Interviewer: What is the target?

Designer: A DUF3860 domain-containing protein, or possibly one domain of it, from a Nitrosopumilales archaeon. The site is largely helical, with a short loop. Structures and outcomes here are computed, not measured: binding changes reflect how a structure predictor scores each variant's interface.

Interviewer: The target sequence is MANDKTADIQARIETLLKGEPLKSYSKEEIIDKLSDSYPNMEVERMLGEMEVSSSMTNSQSHVDSTCRGGTVYFQWR

The starting antibody Fv, numbered sequentially along each chain, is VH: EVQLQQSGPELVKPGASVKMSCKASGYTFTDYGMHWVKQKPGQGLEWIGYINLPEDDTKYNEKFKGKATLTSDKSSSTAYMELSSLTSEDSAVYYCARFPGGYYWGQGTLVTVSA VL: DIVMTQSPATLSVTPGDRVSLSCRASQSVRSFLHWYRQKSHESPRLLIKYATSLASGIPSRFSGSGSGSDFTLSINSVEPEDVGVYYCQNNLDQRYTFGSGTKLEIK

In silico complex, binder last:
Amino acid sequence: MANDKTADIQARIETLLKGEPLKSYSKEEIIDKLSDSYPNMEVERMLGEMEVSSSMTNSQSHVDSTCRGGTVYFQWR
Amino acid sequence: EVQLQQSGPELVKPGASVKMSCKASGYTFTDYGMHWVKQKPGQGLEWIGYINLPEDDTKYNEKFKGKATLTSDKSSSTAYMELSSLTSEDSAVYYCARFPGGYYWGQGTLVTVSA
Amino acid sequence: DIVMTQSPATLSVTPGDRVSLSCRASQSVRSFLHWYRQKSHESPRLLIKYATSLASGIPSRFSGSGSGSDFTLSINSVEPEDVGVYYCQNNLDQRYTFGSGTKLEIK
């Protein structure tokens, strides 16, 4: 695995979302929650990847992303 | 209500060490890291470092490596900073803060290093 | 380390004036820039997070703009309670630095 930190970041985001599955989190809320654990740039990059993955036609992701009023939100499904 | 209550002022001699505390209440202590910030009288803010909870991982501003040591006691929801080998340059107010954003700050601990 | 430079160092204004405070970073911090106000003998208080997001309980006369390396804090009608020192701070890459500060005074 080329970057264990990347997998760790995704797992932490998923843990956050899974802990409150009825809440939609904005990108900023997620970055804010994780900023003491990971560089903000890396969390932002991972959220971009998760957004793309969740929008694919045949996605098996447990993470939904939606855009409301220009803000991207993430939620556990 | 989130509160960060810091220990009282310290008057210490050069070469000594001091350990100050920051007791957190009103939130789950292990959900957030604790940051420490130095402010010399009449001067700006200088970030010292943080302790990330629950793992107690620390990161320091290079300037403070070897000067400051950050620890925590989860059973009492208290973060600590120890300053070693004190000089007059260490005389300052020291804040604890819950980052990111520094939304909650303690009231500050005044350290005066006097021969 | 990223150097945060604020200008002007001191700003003297009349109540009701619109003011703008500048913060420049020595390299891009993207949007990971925050603004604080510190009143005399008090702890700092967050005003703006992530360059543009107004913090809870902060009056709407405060706003933030910019991205990358140039940022502005605006107060659209200064009030006497706004006296204090304003700091910008970045947390781009777990490198936490504060700007030099801008002191806001009322004439």
């Amino acid at each position: 695995m080329a970057n264990d930190k990347t997998a760790d970041i995704q797992a932490r985001i998923e843990t956050l979302l899974k802990g409150e599955p009825l809440k939609s989190y904005s990108k900023e809320e997620i970055i804010d929650k994780l900023s003491d654990s990971y560089p903000n740039m890396e969390v932002e990059r991972m959220l971009g990847e998760m957004e793309v993955s969740s929008s694919m036609t045949n996605s098996q992701s447990h993470v939904d992303s939606t855009c409301r009023g220009g803000t991207v939100y993430f939620q556990w499904r | 209500e989130v509160q960060l209550q810091q220990s009282g002022p310290e008057l210490v001699k050069p070469g000594a060490s001091v350990k100050m505390s920051c007791k957190a209440s009103g939130y789950t202590f292990t959900d957030y890291g604790m940051h420490w910030v130095k402010q010399k009288p009449g001067q700006g803010l200088e970030w010292i470092g943080y302790i990330n909870l629950p793992e107690d991982d620390t990161k320091y501003n290079e300037k403070f490596k070897g000067k400051a040591t950050l620890t925590s006691d989860k059973s009492s929801s208290t973060a600590y900073m120890e300053l070693s080998s004190l000089t007059s340059e260490d005389s300052a107010v020291y804040y604890c803060a819950r980052f990111p954003g520094g939304y909650y700050w303690g009231q500050g601990t005044l350290v005066t290093v006097s021969a | 380390d990223i150097v945060m430079t604020q200008s002007p160092a001191t700003l003297s204004v009349t109540p009701g004036d619109r003011v703008s405070l500048s913060c420049r970073a020595s390299q891009s911090v993207r949007s990971f820039l925050h603004w604080y106000r510190q009143k005399s003998h008090e702890s700092p208080r967050l005003l703006i997070k992530y360059a543009t997001s107004l913090a809870s309980g902060i009056p709407s006369r405060f706003s933030g703009s910019g991205s990358g390396s140039d940022f502005t804090l605006s107060i659209n009608s200064v009030e006497p309670e706004d006296v204090g020192v304003y700091y910008c701070q970045n947390n781009l890459d777990q490198r936490y630095t504060f700007g030099s500060g801008t002191k806001l005074e009322i004439k």

The first candidate is light-chain F32Y/Y96W. What happens?

Designer: Phe32 lies against target Ile31, Asn40, Met41 and Glu44, and Tyr96 hydrogen-bonds to target Ser35's backbone. Predicted binding is sharply reduced, with no reliable pose. Tryptophan may be too bulky, though neither substitution is isolated.

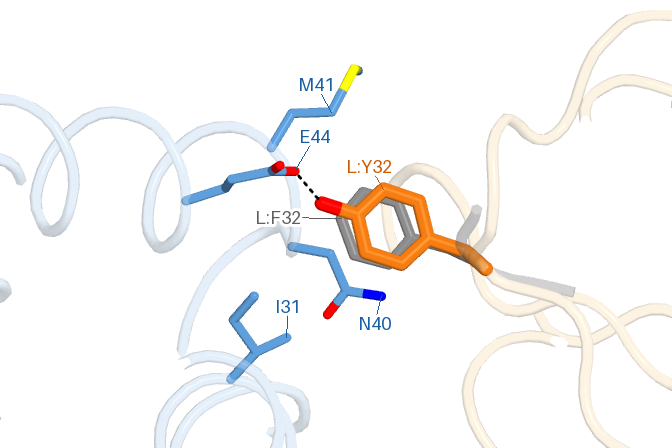
Light-chain F32Y beside target Ile31, Asn40, Met41 and Glu44, with the old side chain gray, the new orange and the target blue. The close-ups each come from a single predicted structure, whose polar contacts are dashed; a bond that most other predictions lack is treated as absent in the text.

Interviewer: Heavy-chain P100L with light-chain R30N/D93K?

Designer: Pro100 touches target Asp36, Arg30 forms a salt bridge with target Glu44, and Asp93 meets target Pro39. This is far inferior by the score, its placement uncertain. Losing the salt bridge may contribute.

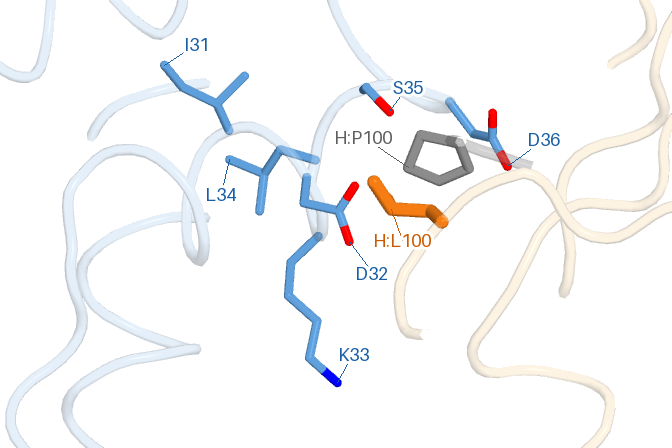
Heavy-chain P100L overlaid on the incumbent's pose, near target Asp32 and Asp36.

Interviewer: Light-chain L92P/D93Y/Y96D?

Designer: These CDR-L3 residues contact target Asn40, Pro39 and Ser35 respectively. Predicted binding is greatly reduced, and no pose is convincing. Proline may distort the loop where Leu92 makes a backbone hydrogen bond.

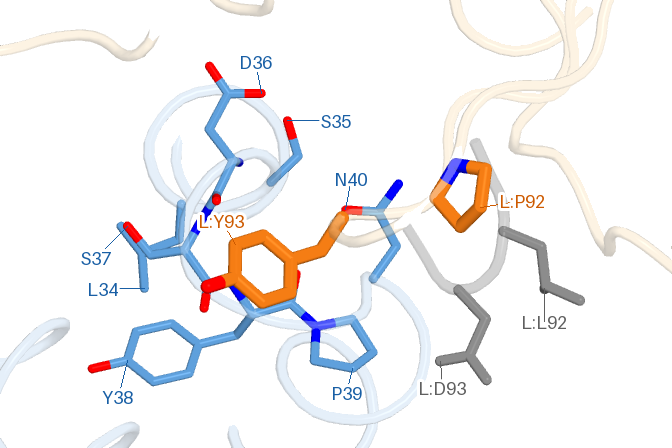
Light-chain L92P/D93Y overlaid on the incumbent's pose, near target Pro39 and Asn40.

Interviewer: Heavy-chain N52T with light-chain R30Q/N91G?

Designer: Asn52, Arg30 and Asn91 make polar links to target Ser37, Glu44 and Asn40 respectively. The candidate is much inferior by the score and lacks a dependable pose, perhaps because all three links are disturbed together.

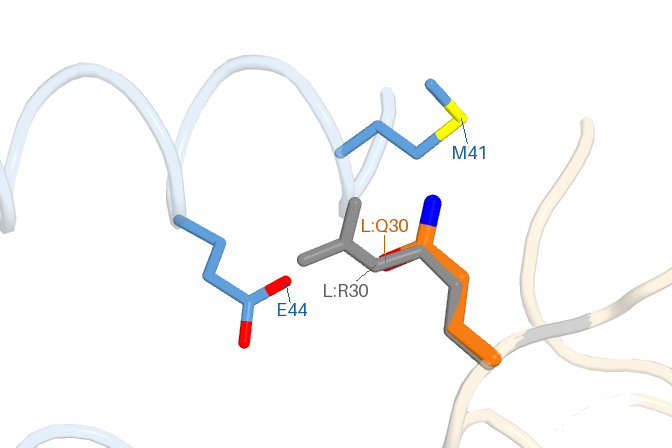
Light-chain R30Q overlaid on the incumbent's pose, near target Met41 and Glu44.

Interviewer: Heavy-chain Y32F with light-chain D93E/Y96F?

Designer: The tyrosines hydrogen-bond to target Lys33 and Ser35, while Asp93 touches target Pro39. Predicted binding is heavily reduced, leaving the pose unresolved. Phenylalanine keeps each ring but drops its hydroxyl, a plausible cost.

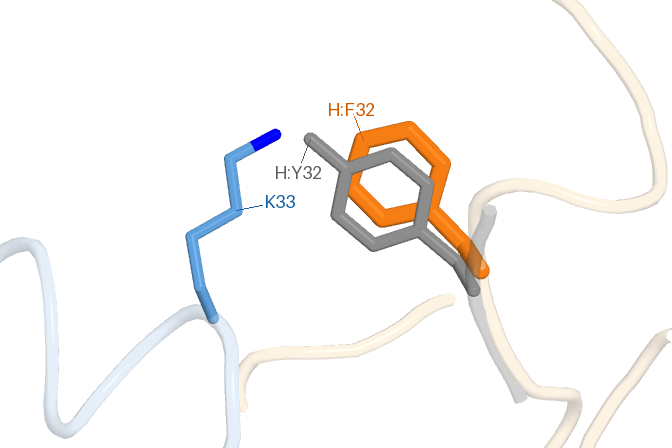
Heavy-chain Y32F overlaid on the incumbent's pose, near target Lys33.

Interviewer: Heavy-chain E55L/P100H with light-chain F32Y?

Designer: Glu55 has no lasting contact, Pro100 touches target Asp36, and Phe32 covers the patch around target Asn40. This is superior by the score and replaces the starting design as the incumbent. Leu55 rests against target Ser37 and Tyr38, His100 hydrogen-bonds to target Asp32 and Asp36, and Tyr32 to target Glu44. Offering donors to acids probably helps, but credit is shared. Evidently F32Y is tolerable in this company.

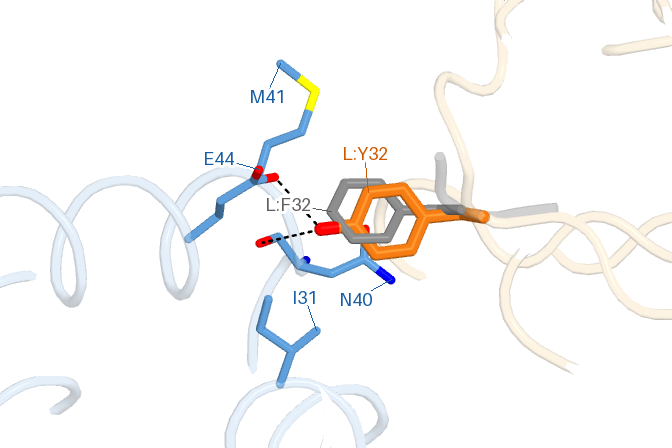
Light-chain F32Y beside target Ile31, Asn40, Met41 and Glu44.

Interviewer: Heavy-chain G101E with light-chain D93N?

Designer: Gly101's backbone bonds to target Asp32, and Asp93 now engages target Pro39, Asn40 and Met41. Predicted binding is improved, so both carry forward. Glu101 adds a salt bridge to target Lys33, while Asn93 keeps its contacts. The new charge pair could help, as could removing an acid facing this acidic site.

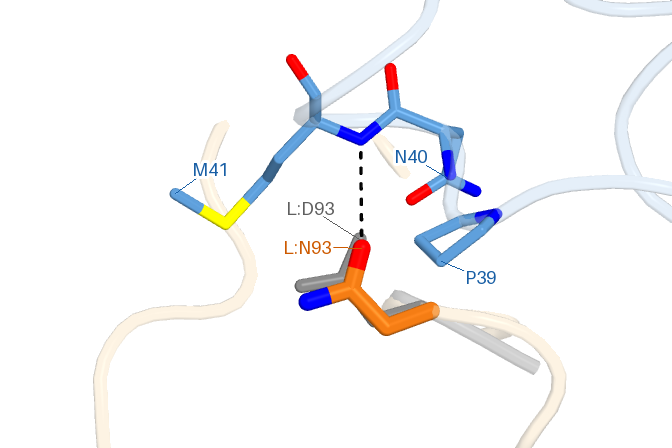
Light-chain D93N beside target Pro39, Asn40 and Met41.

Interviewer: Heavy-chain E101R/Y103V?

Designer: Glu101 pairs with target Lys33, and Tyr103 hydrogen-bonds to target Asp32. Predicted binding is essentially unchanged, and the incumbent stays. Both links vanish, though Arg101 retains the backbone bond and still touches Lys33. Neither link seems indispensable, so the salt bridge may not explain the previous gain.

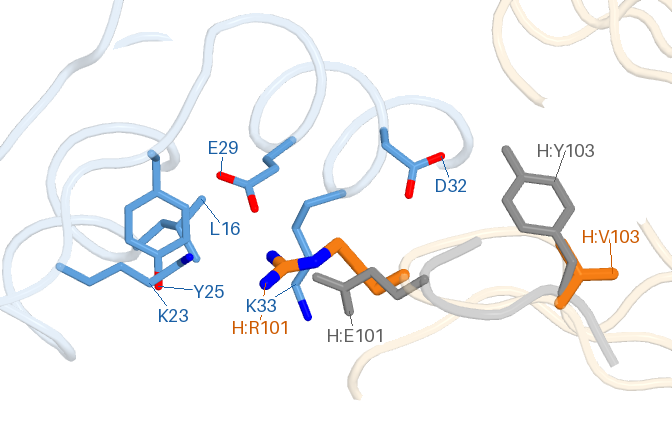
Heavy-chain E101R/Y103V near target Asp32 and Lys33.

Interviewer: Heavy-chain E101N with light-chain Y50D?

Designer: Glu101 has that salt bridge, and Tyr50 lies across target Glu28 and Asp32, hydrogen-bonding to the latter. By the score, this is far inferior. Asn101 keeps the contacts Arg101 has, but Asp50 disengages. Placing a carboxylate beside two acids is the likelier problem.

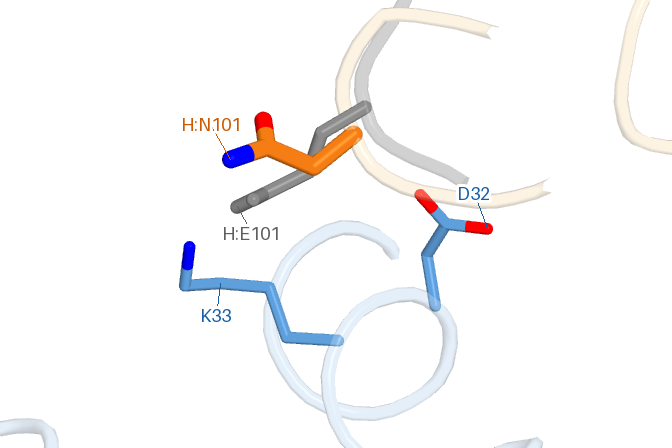
Heavy-chain E101N beside target Asp32 and Lys33.

Interviewer: Heavy-chain G33L with light-chain Q94E?

Designer: Gly33 grazes target Asp36, and Gln94 hydrogen-bonds to the backbone of target Asp36 and Ser37. Predicted binding is strongly reduced, without a trustworthy pose. Leucine may crowd the interface, and glutamate cannot ordinarily donate to backbone carbonyls.

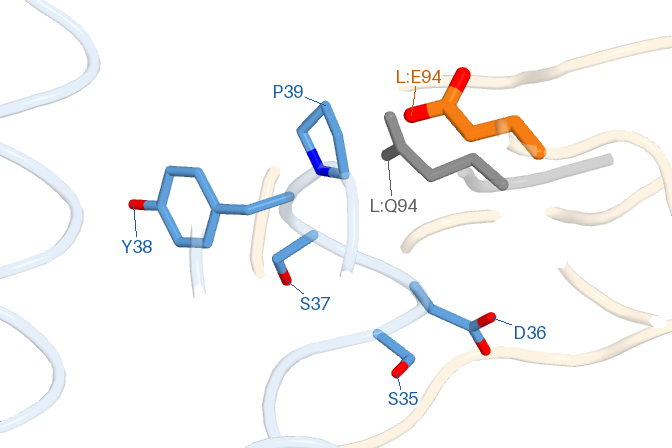
Light-chain Q94E overlaid on the incumbent's pose, near target Asp36, Ser37 and Pro39.

Interviewer: Heavy-chain Y50F with light-chain Y32D/S53H?

Designer: Tyr50 hydrogen-bonds to target Asp36's backbone, Tyr32 to target Asn40 and Glu44, and Ser53 to target Glu28. The result is much inferior by the score. Contact with Asn40 persists, but the other three bonds disappear. Their combined loss probably matters, and the new aspartate may repel Glu44.

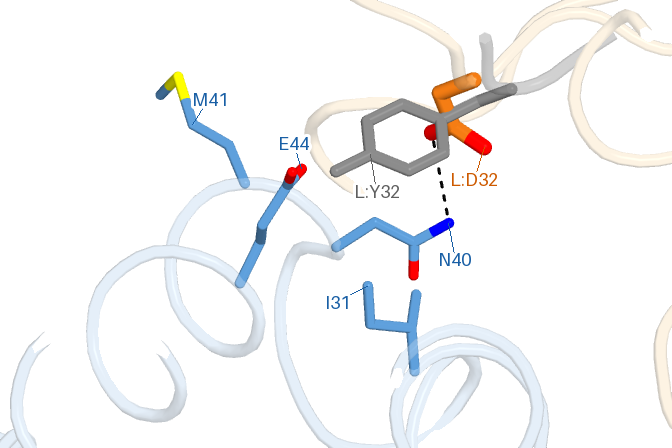
Light-chain Y32D near target Asn40 and Glu44.

Interviewer: Heavy-chain L55R/Y103F?

Designer: Leu55 touches target Ser37, and Tyr103 bonds to target Asp32. Predicted binding is greatly reduced, with the docking uncertain. Valine at 103 is tolerated in an earlier candidate, so suspicion falls on Arg55, possibly repelled by target Arg12.

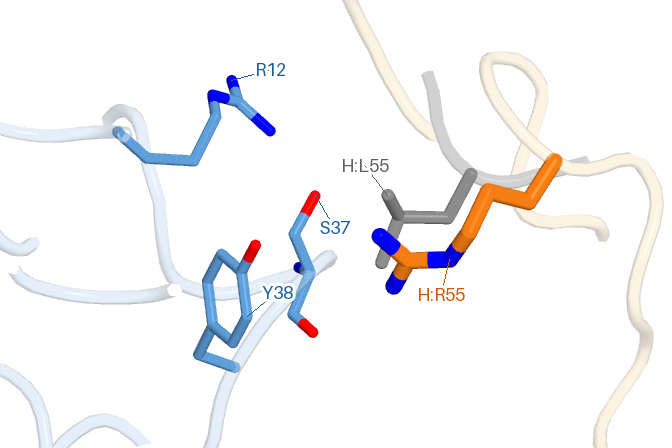
Heavy-chain L55R overlaid on the incumbent's pose, near target Arg12, Ser37 and Tyr38.

Interviewer: Heavy-chain H100S/Y103R with light-chain R30S?

Designer: His100 bonds to target Asp32 and Asp36, Tyr103 to Asp32, and Arg30 pairs with target Glu44. This is far inferior by the score, with no settled pose. Both serines may be too short to reach their partners.

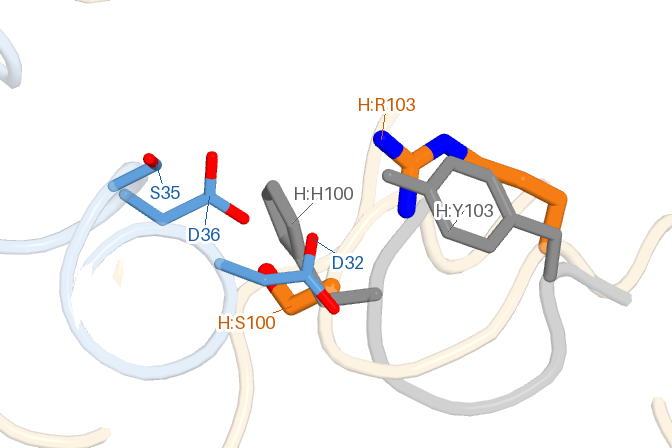
Heavy-chain H100S/Y103R overlaid on the incumbent's pose, near target Asp32 and Asp36.

Interviewer: Heavy-chain H35K/F99K with light-chain S53K?

Designer: His35 hydrogen-bonds to target Asp36, Phe99 brushes target Asp32, and Ser53 bonds to target Glu28. Predicted binding is steeply reduced, and no credible pose emerges. Opposite charge alone seems insufficient, perhaps because long, flexible lysines fit poorly.

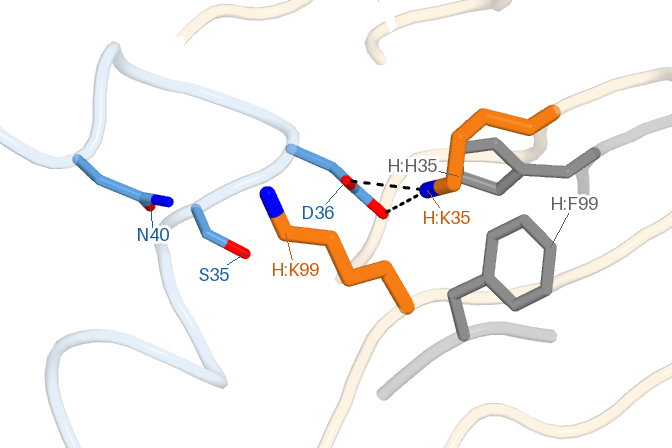
Heavy-chain H35K/F99K near target Ser35, Asp36 and Asn40.

Interviewer: Light-chain Y50R/N93G?

Designer: Tyr50 covers target Glu28 and Asp32, and Asn93 follows target Pro39 through Met41. The pair is much inferior by the score, its orientation doubtful. Arginine, like aspartate earlier, removes the ring at 50, and glycine may loosen CDR-L3.

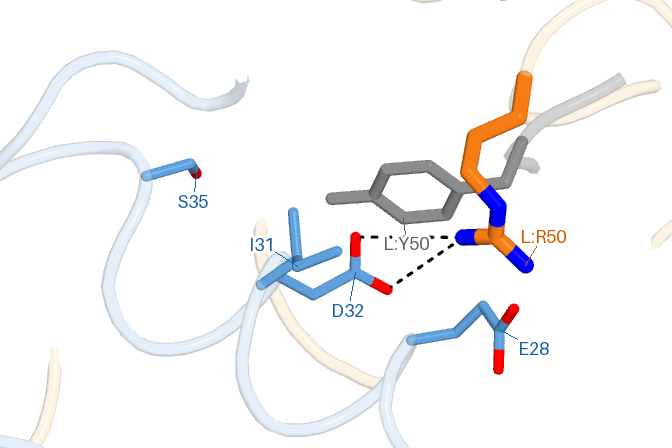
Light-chain Y50R near target Glu28, Ile31 and Asp32.

Interviewer: Light-chain R30I/Y32H?

Designer: Both original residues bond to target Glu44. Predicted binding is sharply reduced, with no reliable placement. Isoleucine cannot form a salt bridge, and histidine may fall short of tyrosine's reach.

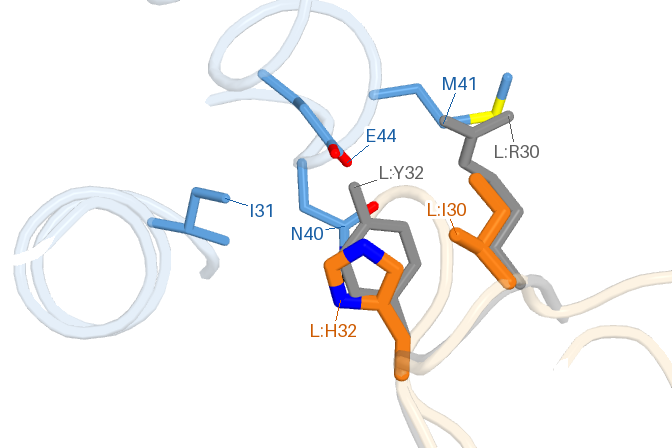
Light-chain R30I/Y32H near target Asn40, Met41 and Glu44.

Interviewer: Heavy-chain Y32L/G33L/Y50R?

Designer: Tyr32 and Gly33 skim target Lys33 and Asp36, while Tyr50 bonds to Asp36's backbone. By the score this is far inferior, and the pose is undetermined. Crowding around Asp36 is a plausible cause.

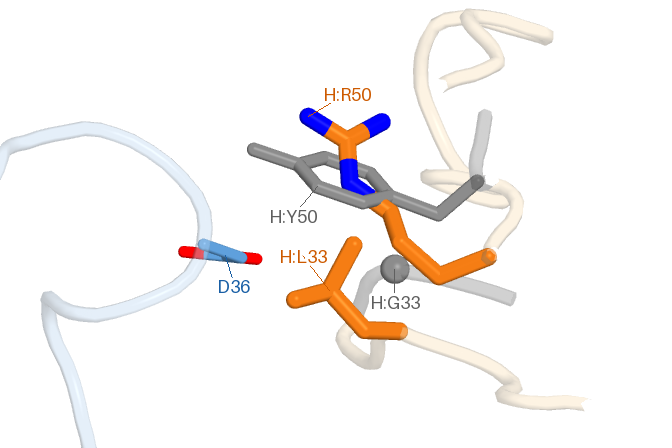
Heavy-chain G33L/Y50R near target Asp36.

Interviewer: Heavy-chain H100Q with light-chain S53T?

Designer: His100 bonds to target Asp32 and Asp36, and Ser53 to target Glu28. Predicted binding is improved, making this the incumbent. Gln100 bonds to target Lys33's backbone instead, Thr53 keeps the Glu28 bond, and heavy-chain Tyr103 settles against Asp32. These contacts do not clearly explain the gain.

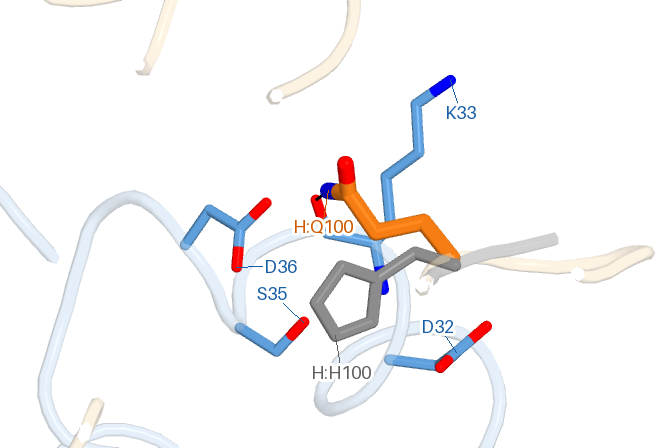
Heavy-chain H100Q near target Asp32, Lys33 and Asp36.

Interviewer: Which design is best overall?

Designer: That one, carrying heavy-chain E55L/P100Q/G101E and light-chain F32Y/S53T/D93N. It is far superior to the start by the score, with a confidently predicted interface.

Its sequence is VH: EVQLQQSGPELVKPGASVKMSCKASGYTFTDYGMHWVKQKPGQGLEWIGYINLPLDDTKYNEKFKGKATLTSDKSSSTAYMELSSLTSEDSAVYYCARFQEGYYWGQGTLVTVSA VL: DIVMTQSPATLSVTPGDRVSLSCRASQSVRSYLHWYRQKSHESPRLLIKYATTLASGIPSRFSGSGSGSDFTLSINSVEPEDVGVYYCQNNLNQRYTFGSGTKLEIK

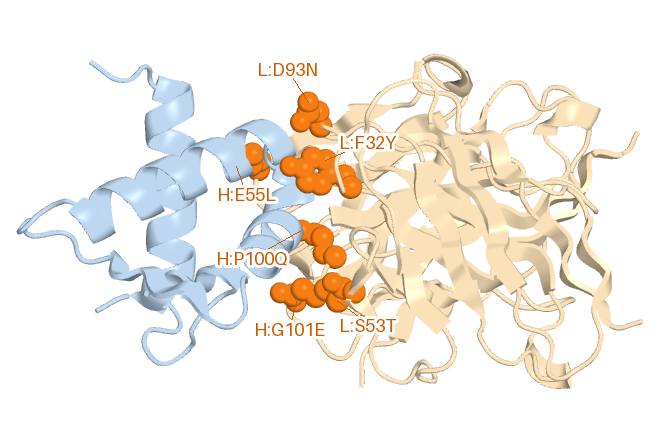
The final complex, with the target pale blue, the binder pale orange and the changed side chains as orange spheres.

Interviewer: What does this target want from a binder?

Designer: The predictions favor mostly neutral hydrogen-bonding side chains against its acids. Heavy-chain His35, Tyr50 and Asn52 surround target Asp36, joined by light-chain Gln94 and Tyr96. Light-chain Tyr50 covers target Glu28 and Asp32, with a small hydroxyl-bearing residue at 53. Light-chain Arg30 and Tyr32 hold target Glu44, while light-chain positions 91 to 94 follow target Pro39 through Met41.

On the heavy chain, they favor leucine at 55 and glutamine at 100, while 101 and 103 appear more permissive. They disfavor bulk at heavy-chain 33, new acids facing acids, losing light-chain Arg30 or Tyr96, and adding positive charge indiscriminately. Because every candidate combines substitutions, these preferences remain inferences.